Designing a minibinder against an OmpR/PhoB-type domain

Our target comes from a bacterial OmpR/PhoB-type domain-containing protein: MGTLIIDLDKFEVTAEGAKVELTATEFKILQLLASRRGRVLTRDQILDFLWGTEKAVVDRTVDVHIRNLREKLGAAASLIKNIRGVGYKLEE

We start from this 91-residue minibinder: SPIWKTILVRRSTKKGLDYVDTYEMSNRGTLRVRRYLVKEKGRLPLDEFKLDVDDEDDMEALRQIVDRFTGGDEEFYRRVLRRALRERRAQ

Predicted starting complex, target first:
């Protein structure tokens, strides 16, 4: 398993043994995926969590956030799966 | 490592909170958009996007990002786009 450690109390993420600096939005996305580990979350569900009231317009901003998050996670990025046509999930 | 040039900075206040949005072009055709919340001691990074200016989907995302950040300021969006493309052409 890729080594991804999320410390909710310290708002810290360690990937492959190294601390990863995330934006507030990136951390929230990772936290949400981890709280639903193994379950697919749609782009709309992610948008609702982040923004609350905005109706998603083709959710391209979620995809860009996920891409940037995956770049920061390095090898641990393989834990974030894109379920084509549906959304994203964090592997167990 | 990419070399970044700031092409625009926008400051705004919403519900008593101060924001700084930065728009930067790399020497490799990447537009980096970041939003910070201004605090007494420094800035809290809220959002970061790295967009390939040659990618249609990324440029559509830019429109959505600027729309959300500015509340629909079309003039500012056009300014971001114009400056990003100018920097791109200079490469």
């Amino acid at each position: 398993m890729g080594t991804l450690i999320i410390d909710l109390d310290k708002f810290e993420v360690t990937a492959e043994g190294a601390k990863v600096e995330l934006t507030a939005t990136e951390f929230k996305i990772l936290q949400l995926l981890a709280s639903r580990r193994g379950r697919v979350l749609t782009r709309d569900q992610i948008l609702d969590f982040l923004w609350g009231t905005e109706k998603a317009v083709v959710d391209r901003t979620v995809d860009v956030h996920i891409r940037n998050l995956r770049e920061k996670l390095g090898a641990a990025a393989s834990l974030i799966k894109n379920i084509r046509g549906v959304g994203y999930k964090l592997e167990e | 490592s990419p070399i970044w040039k700031t092409i625009l900075v926008r400051r705004s206040t919403k519900k008593g909170l101060d924001y700084v949005d930065t728009y930067e072009m790399s020497n490799r055709g990447t537009l980096r958009v970041r939003r910070y919340l201004v605090k007494e001691k420094g800035r809290l990074p809220l959002d970061e996007f790295k967009l390939d200016v040659d990618d249609e989907d990324d440029m559509e995302a830019l429109r959505q990002i600027v729309d959300r950040f500015t509340g629909g300021d079309e003039e500012f969006y056009r300014r971001v786009l114009r400056r990003a493309l100018r920097e791109r052409r200079a490469q």

Every structure and binding outcome here is predicted by computation, and none is measured.

The binder meets the site with its fourth strand and first helix. On the strand, Pro45 and Leu46 form backbone hydrogen bonds with the target's Ala24 and Thr25, while Phe49 and Leu51 cover the target's Val64. On the helix, Asp57, Asp58 and Arg68 meet the target's Arg60, Arg67 and Trp51, respectively. Each trial mutates the best design so far and is compared with it.

Trial 1, L46K with E48D, is predicted to impair binding severely. The binder's Leu46 bonds through its backbone to the target's Thr23 and Thr25, and Glu48 forms a salt bridge with the target's Lys72. A shorter aspartate might not reach, but the variant cannot be placed reliably, so its contacts are unknown.

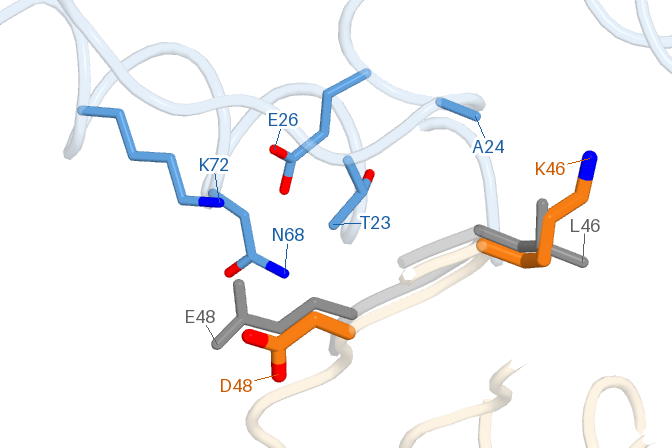
L46K and E48D, with old side chains gray and new ones orange, near the target's Thr23, Glu26 and Lys72 in blue. Here and below, any dashes link polar atoms that lie close in one sampled model; the discussion ignores those that don't recur across predictions.

Trial 2, K50G with D58E, is expected to hurt badly. The original lysine and aspartate pair with the target's Glu71 and Arg67. No trustworthy complex emerges; glycine may loosen the strand, or the longer acid may fit poorly.

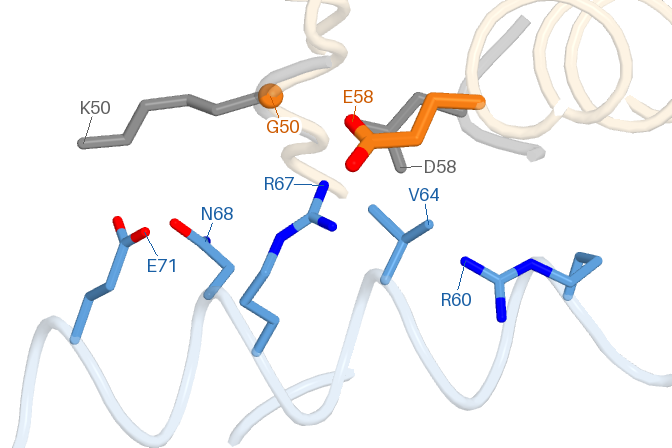
K50G and D58E, overlaid on the earlier pose, near the target's Arg67 and Glu71.

Trial 3 combines D57E, Q64L and R68E, and is predicted to impair binding greatly. The binder's Asp57 and Arg68 originally rest against the target's Arg60 and Trp51, while Gln64 only grazes the surface. The new placement is too uncertain to identify a cause.

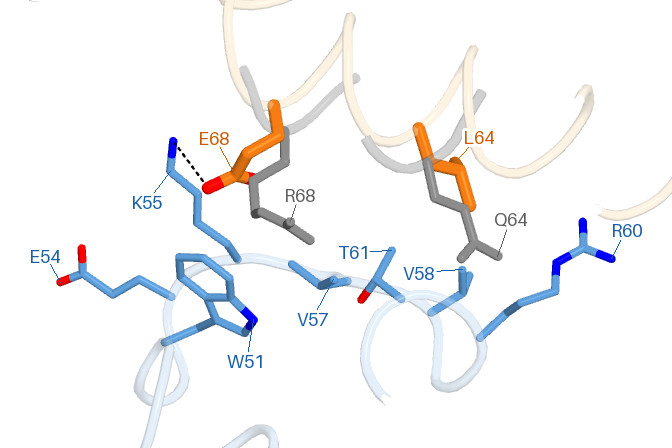
R68E and Q64L near the target's Trp51, Val58 and Arg60.

Trial 4, with E48S, L51Q and D58H, is expected to hurt severely. It removes the acids paired with the target's Lys72 and Arg67, and a leucine covering its Val64. Any of these losses could explain the lack of a dependable binding arrangement.

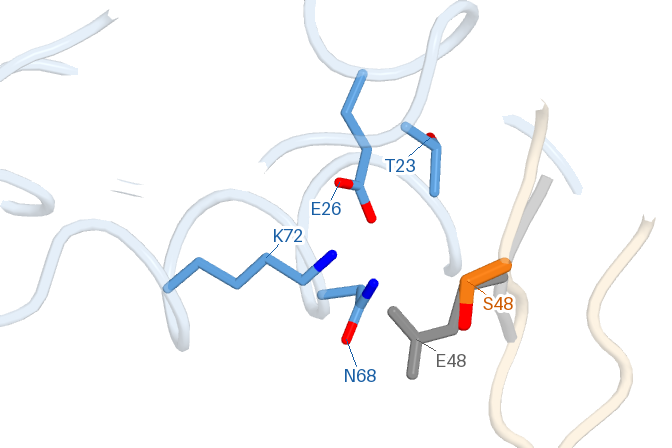
E48S, overlaid on the earlier pose, near the target's Glu26 and Lys72.

In trial 5, D57P and Q64R are predicted to impair binding sharply. The docking is unreliable, but proline may disturb the binder's helix where aspartate touched the target's Arg60, and the added positive charge may repel that same residue.

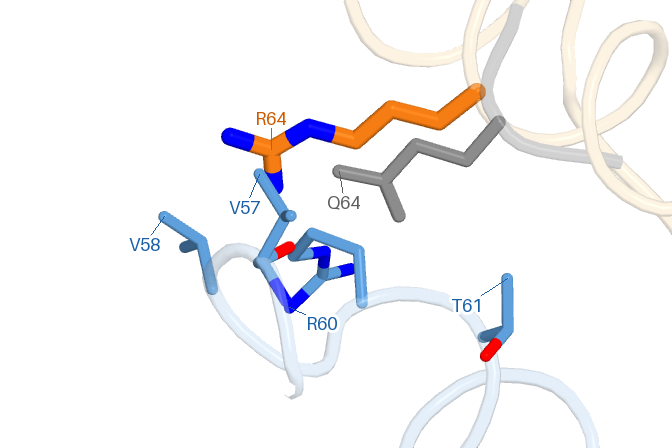
Q64R, overlaid on the earlier pose, near the target's Val58 and Arg60.

Trial 6, K50E with D57E, is expected to hurt greatly. An acid replaces the lysine paired with the target's Glu71, and the acid beside its Arg60 lengthens. Repulsion from Glu71 is plausible, though there is no reliable structure to check.

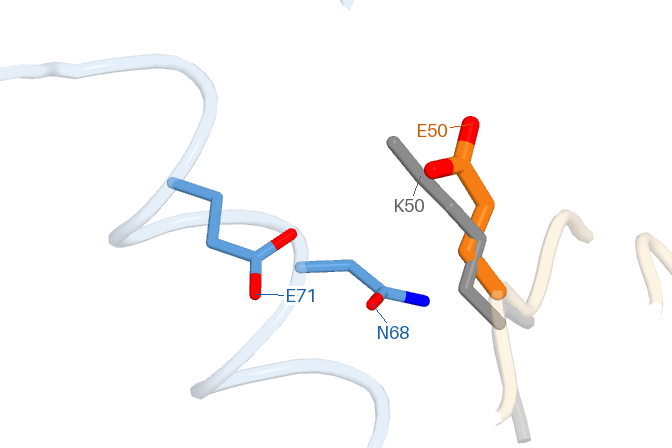
K50E near the target's Asn68 and Glu71.

In trial 7, P45F and Q64H are predicted to impair binding severely. The binder's Pro45 lies against the target's Thr23, where a bulky ring might disrupt the neighboring backbone pairing. Where this variant sits remains unresolved.

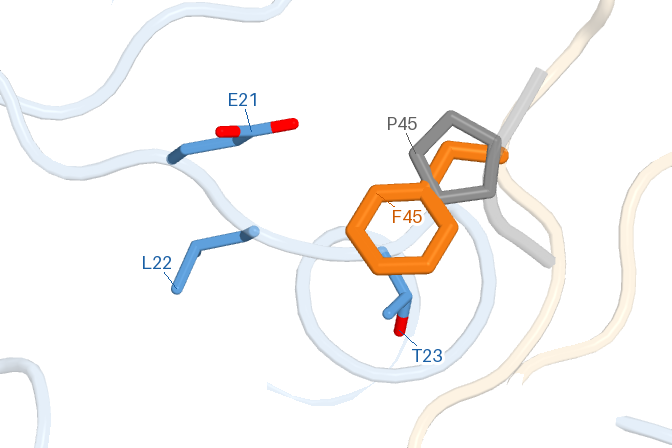
P45F near the target's Glu21, Leu22 and Thr23.

Trial 8, F49L with R68M, is expected to help greatly. Leucine keeps phenylalanine's contacts with the target's Val64 and His65 and adds Thr61. Methionine stays against the target's Trp51 and adds Val58. The binder's unchanged Gln64 also gains hydrogen bonds to the target's Asp59 and Arg60 backbone. Adaptable nonpolar side chains may fit these surfaces better, although neither mutation can take sole credit. Both are carried forward.

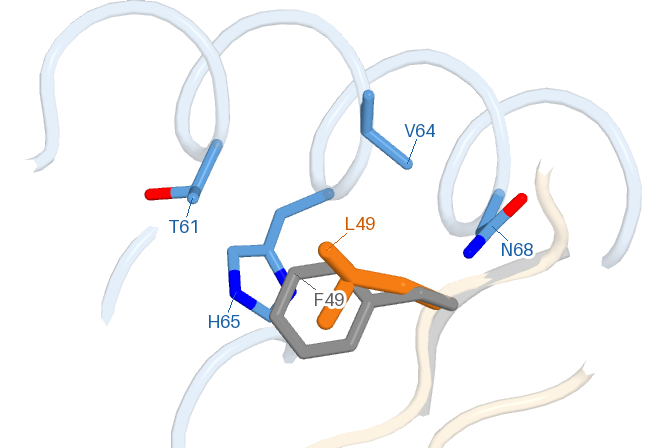
F49L near the target's Thr61, Val64 and His65.

Trial 9 combines L49F, Q64D and I65V, and is predicted to impair binding sharply. The restored phenylalanine loses the target's Thr61, and valine only brushes that residue where isoleucine packed against it. Aspartate trades glutamine's hydrogen bonds for a salt bridge with the target's Arg60, apparently too little compensation.

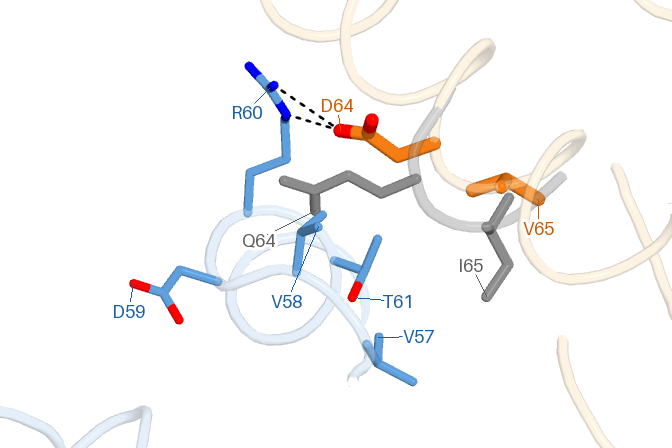
Q64D and I65V near the target's Val58, Arg60 and Thr61.

Trial 10, with L49T, D58E and M68N, is expected to hurt badly. Smaller polar residues replace those touching the target's Val64 and Trp51, and the partner of its Arg67 lengthens. Lost hydrophobic packing is a possible cause, though no convincing complex is modelled.

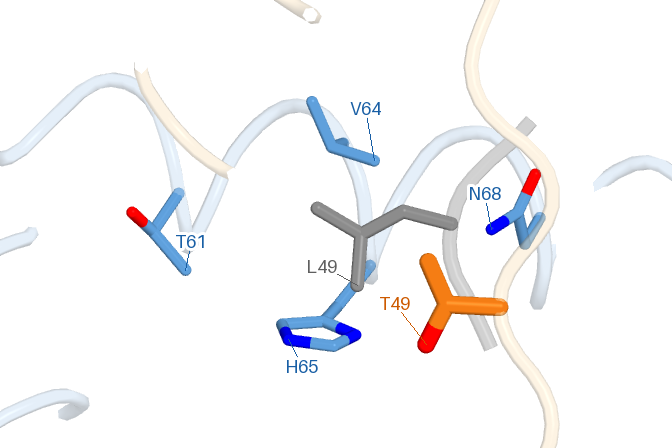
L49T near the target's Thr61, Val64 and His65.

In trial 11, D47Q and Q64S are predicted to impair binding. The hydrogen bond from binder position 47 moves from the target's Thr25 to His65. Serine gives up glutamine's bonds to the target's Asp59 and Arg60 for one to the Val58 backbone. The binder's Leu46 also loses its bond to the target's Thr23, suggesting a less secure strand.

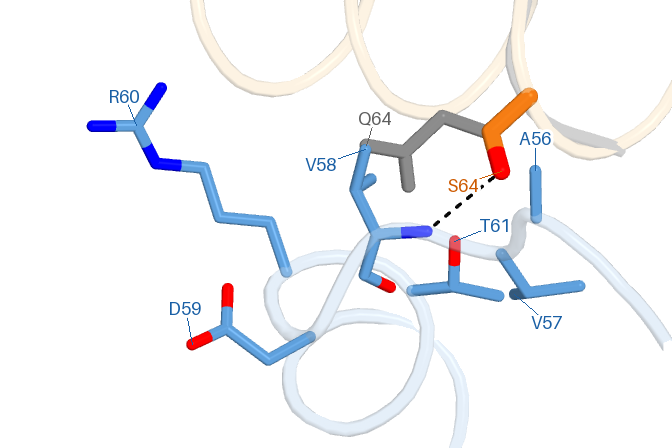
Q64S near the target's Val58, Asp59 and Arg60.

Trial 12, A61V with I65V, is expected to hurt. The binder's Val61 keeps alanine's contacts with the target's Arg60 and Thr61 and also reaches Val64. However, binder positions 49 and 65 lose their packing against Thr61, which may outweigh the gain, even with new salt bridges to Arg60.

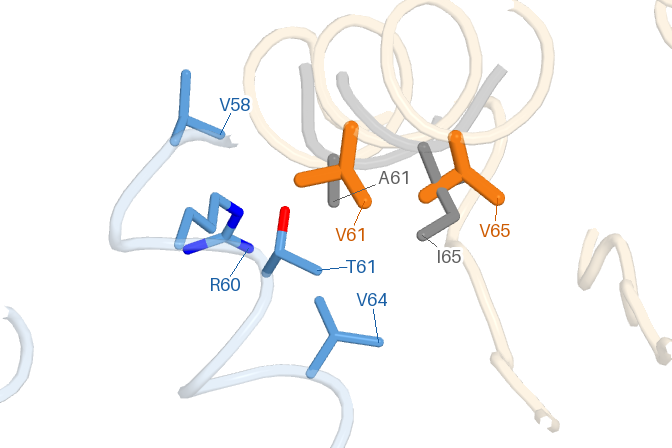
A61V and I65V near the target's Arg60, Thr61 and Val64.

Trial 13, A61V with Q64S, is predicted to improve binding. Valine again extends beyond alanine to the target's Val64, and serine replaces glutamine's wider network with a bond to the target's Val58 backbone. Each mutation has appeared in an unfavorable pair, so context seems to matter. Packing against the target's Thr61 is lost here too, so the contacts do not fully explain the difference from trial 12. This becomes the best design so far.

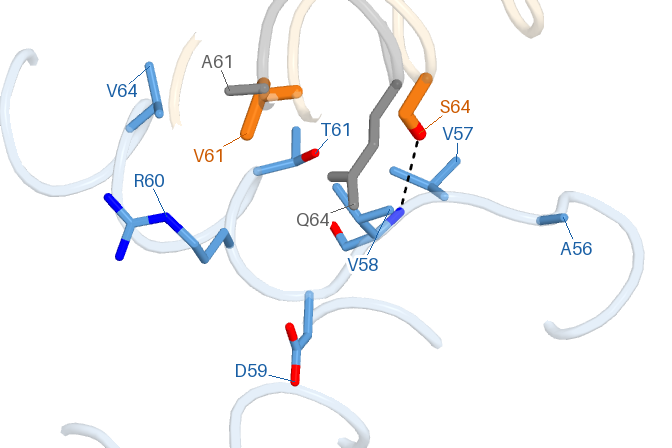
Q64S and A61V near the target's Val58, Thr61 and Val64.

In trial 14, D47E and E60Q are expected to hurt greatly. The binder's Glu47 retains a hydrogen bond to the target's Thr25, adds one to His65 and reaches Trp51, while binder position 60 largely withdraws from the target's Val58. These contacts do not account for so large a setback.

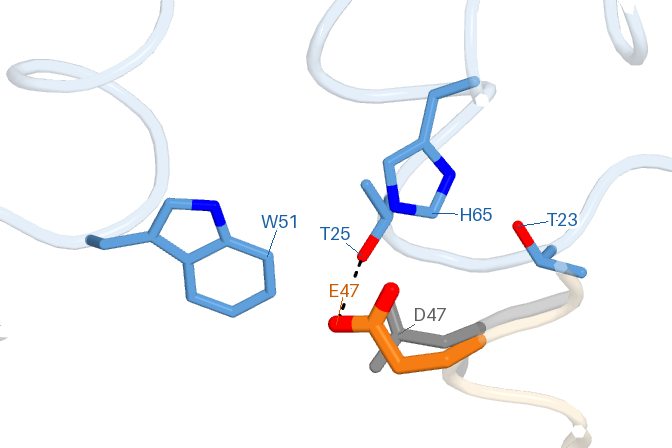
D47E near the target's Thr25, Trp51 and His65.

Trial 15 combines P45N, L46K and M68Q, and is predicted to impair binding severely. The strand's backbone bonds to the target's Ala24 and Thr25 disappear, as does the salt bridge to its Lys72. Glutamine keeps methionine's contact with the target's Val57 but loses Trp51 and Lys55. Both strand and helix appear to lose anchorage.

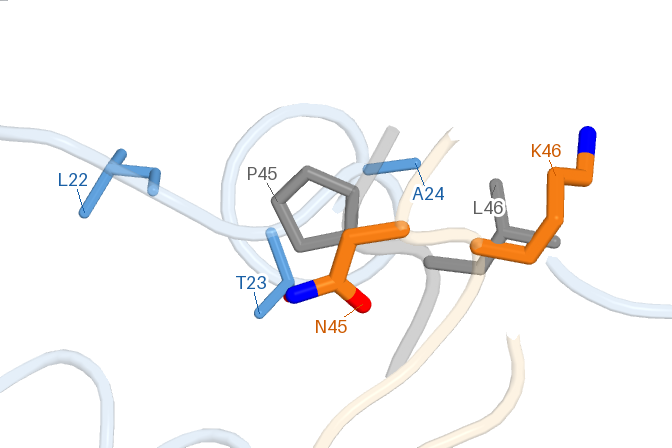
L46K and P45N near the target's Leu22, Thr23 and Ala24.

Trial 16, with K14V, K50M and I65V, is expected to help. Replacing Lys14, on the binder's first strand, removes a positive charge near the target's Lys55, which may relieve repulsion. The binder's Met50 gives up the salt bridge with the target's Glu71 but keeps its backbone bond to Arg67. Val65, like the preceding isoleucine, only skims the target's Thr61. Their contributions cannot be separated, and all three are carried forward.

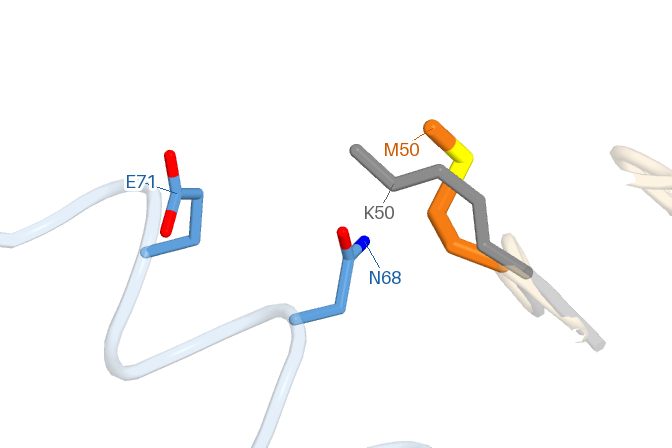
K50M near the target's Asn68 and Glu71.

In trial 17, L49V, E60R and V61N are predicted to impair binding sharply. The binder's Leu49 and Val61 both touched the target's Val64; one now shrinks and the other turns polar, while a positive charge arrives near the target's Arg60. Poorer packing or repulsion could explain why no reliable placement emerges.

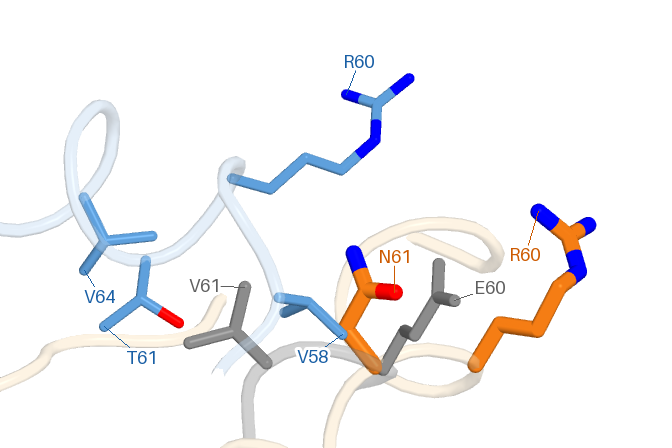
V61N and E60R, overlaid on the earlier pose, near the target's Arg60, Thr61 and Val64.

The best design overall comes from trial 16. Together, its mutations K14V, F49L, K50M, A61V, Q64S, I65V and R68M are predicted to improve binding greatly over the start, and the interface is modelled with confidence. Its sequence is: SPIWKTILVRRSTVKGLDYVDTYEMSNRGTLRVRRYLVKEKGRLPLDELMLDVDDEDDMEVLRSVVDMFTGGDEEFYRRVLRRALRERRAQ

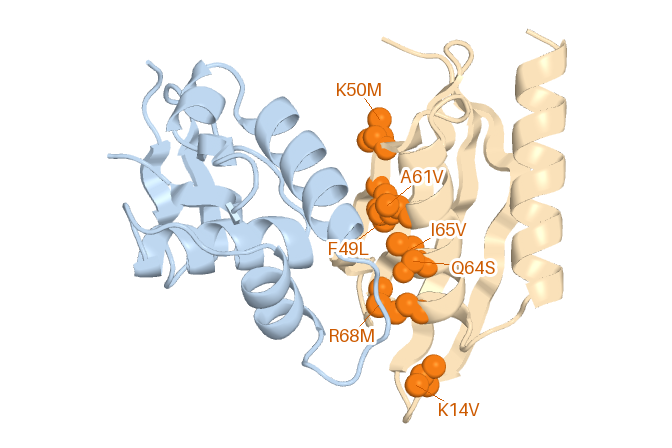
The whole final complex, with the target pale blue, the binder pale orange and side chains that differ from the start as orange spheres.

So what does this target want? Since mutations always came in groups, the preferences at each position are inferences. Along the binder's strand, the predictions favor Pro45 and Leu46 pairing with the backbone of the target's Ala24 and Thr25, a short acid at 47 bonding to Thr25, and glutamate at 48 reaching the target's Lys72. In the middle, they favor the binder's aliphatic Leu49, Leu51 and Val61 gathered around the target's Val64.

Along the binder's helix, they favor aspartates at 57 and 58 facing the target's Arg60 and Arg67, serine at 64 bonding to the target's Val58 backbone when the binder also has Val61, and methionine at 68 against the target's Trp51. The salt bridge from binder position 50 appears dispensable. The predictions argue against disturbing the backbone pairing, putting small or polar residues in place of the hydrophobic ones, and bringing positive charge near the target's Lys55 or Arg60.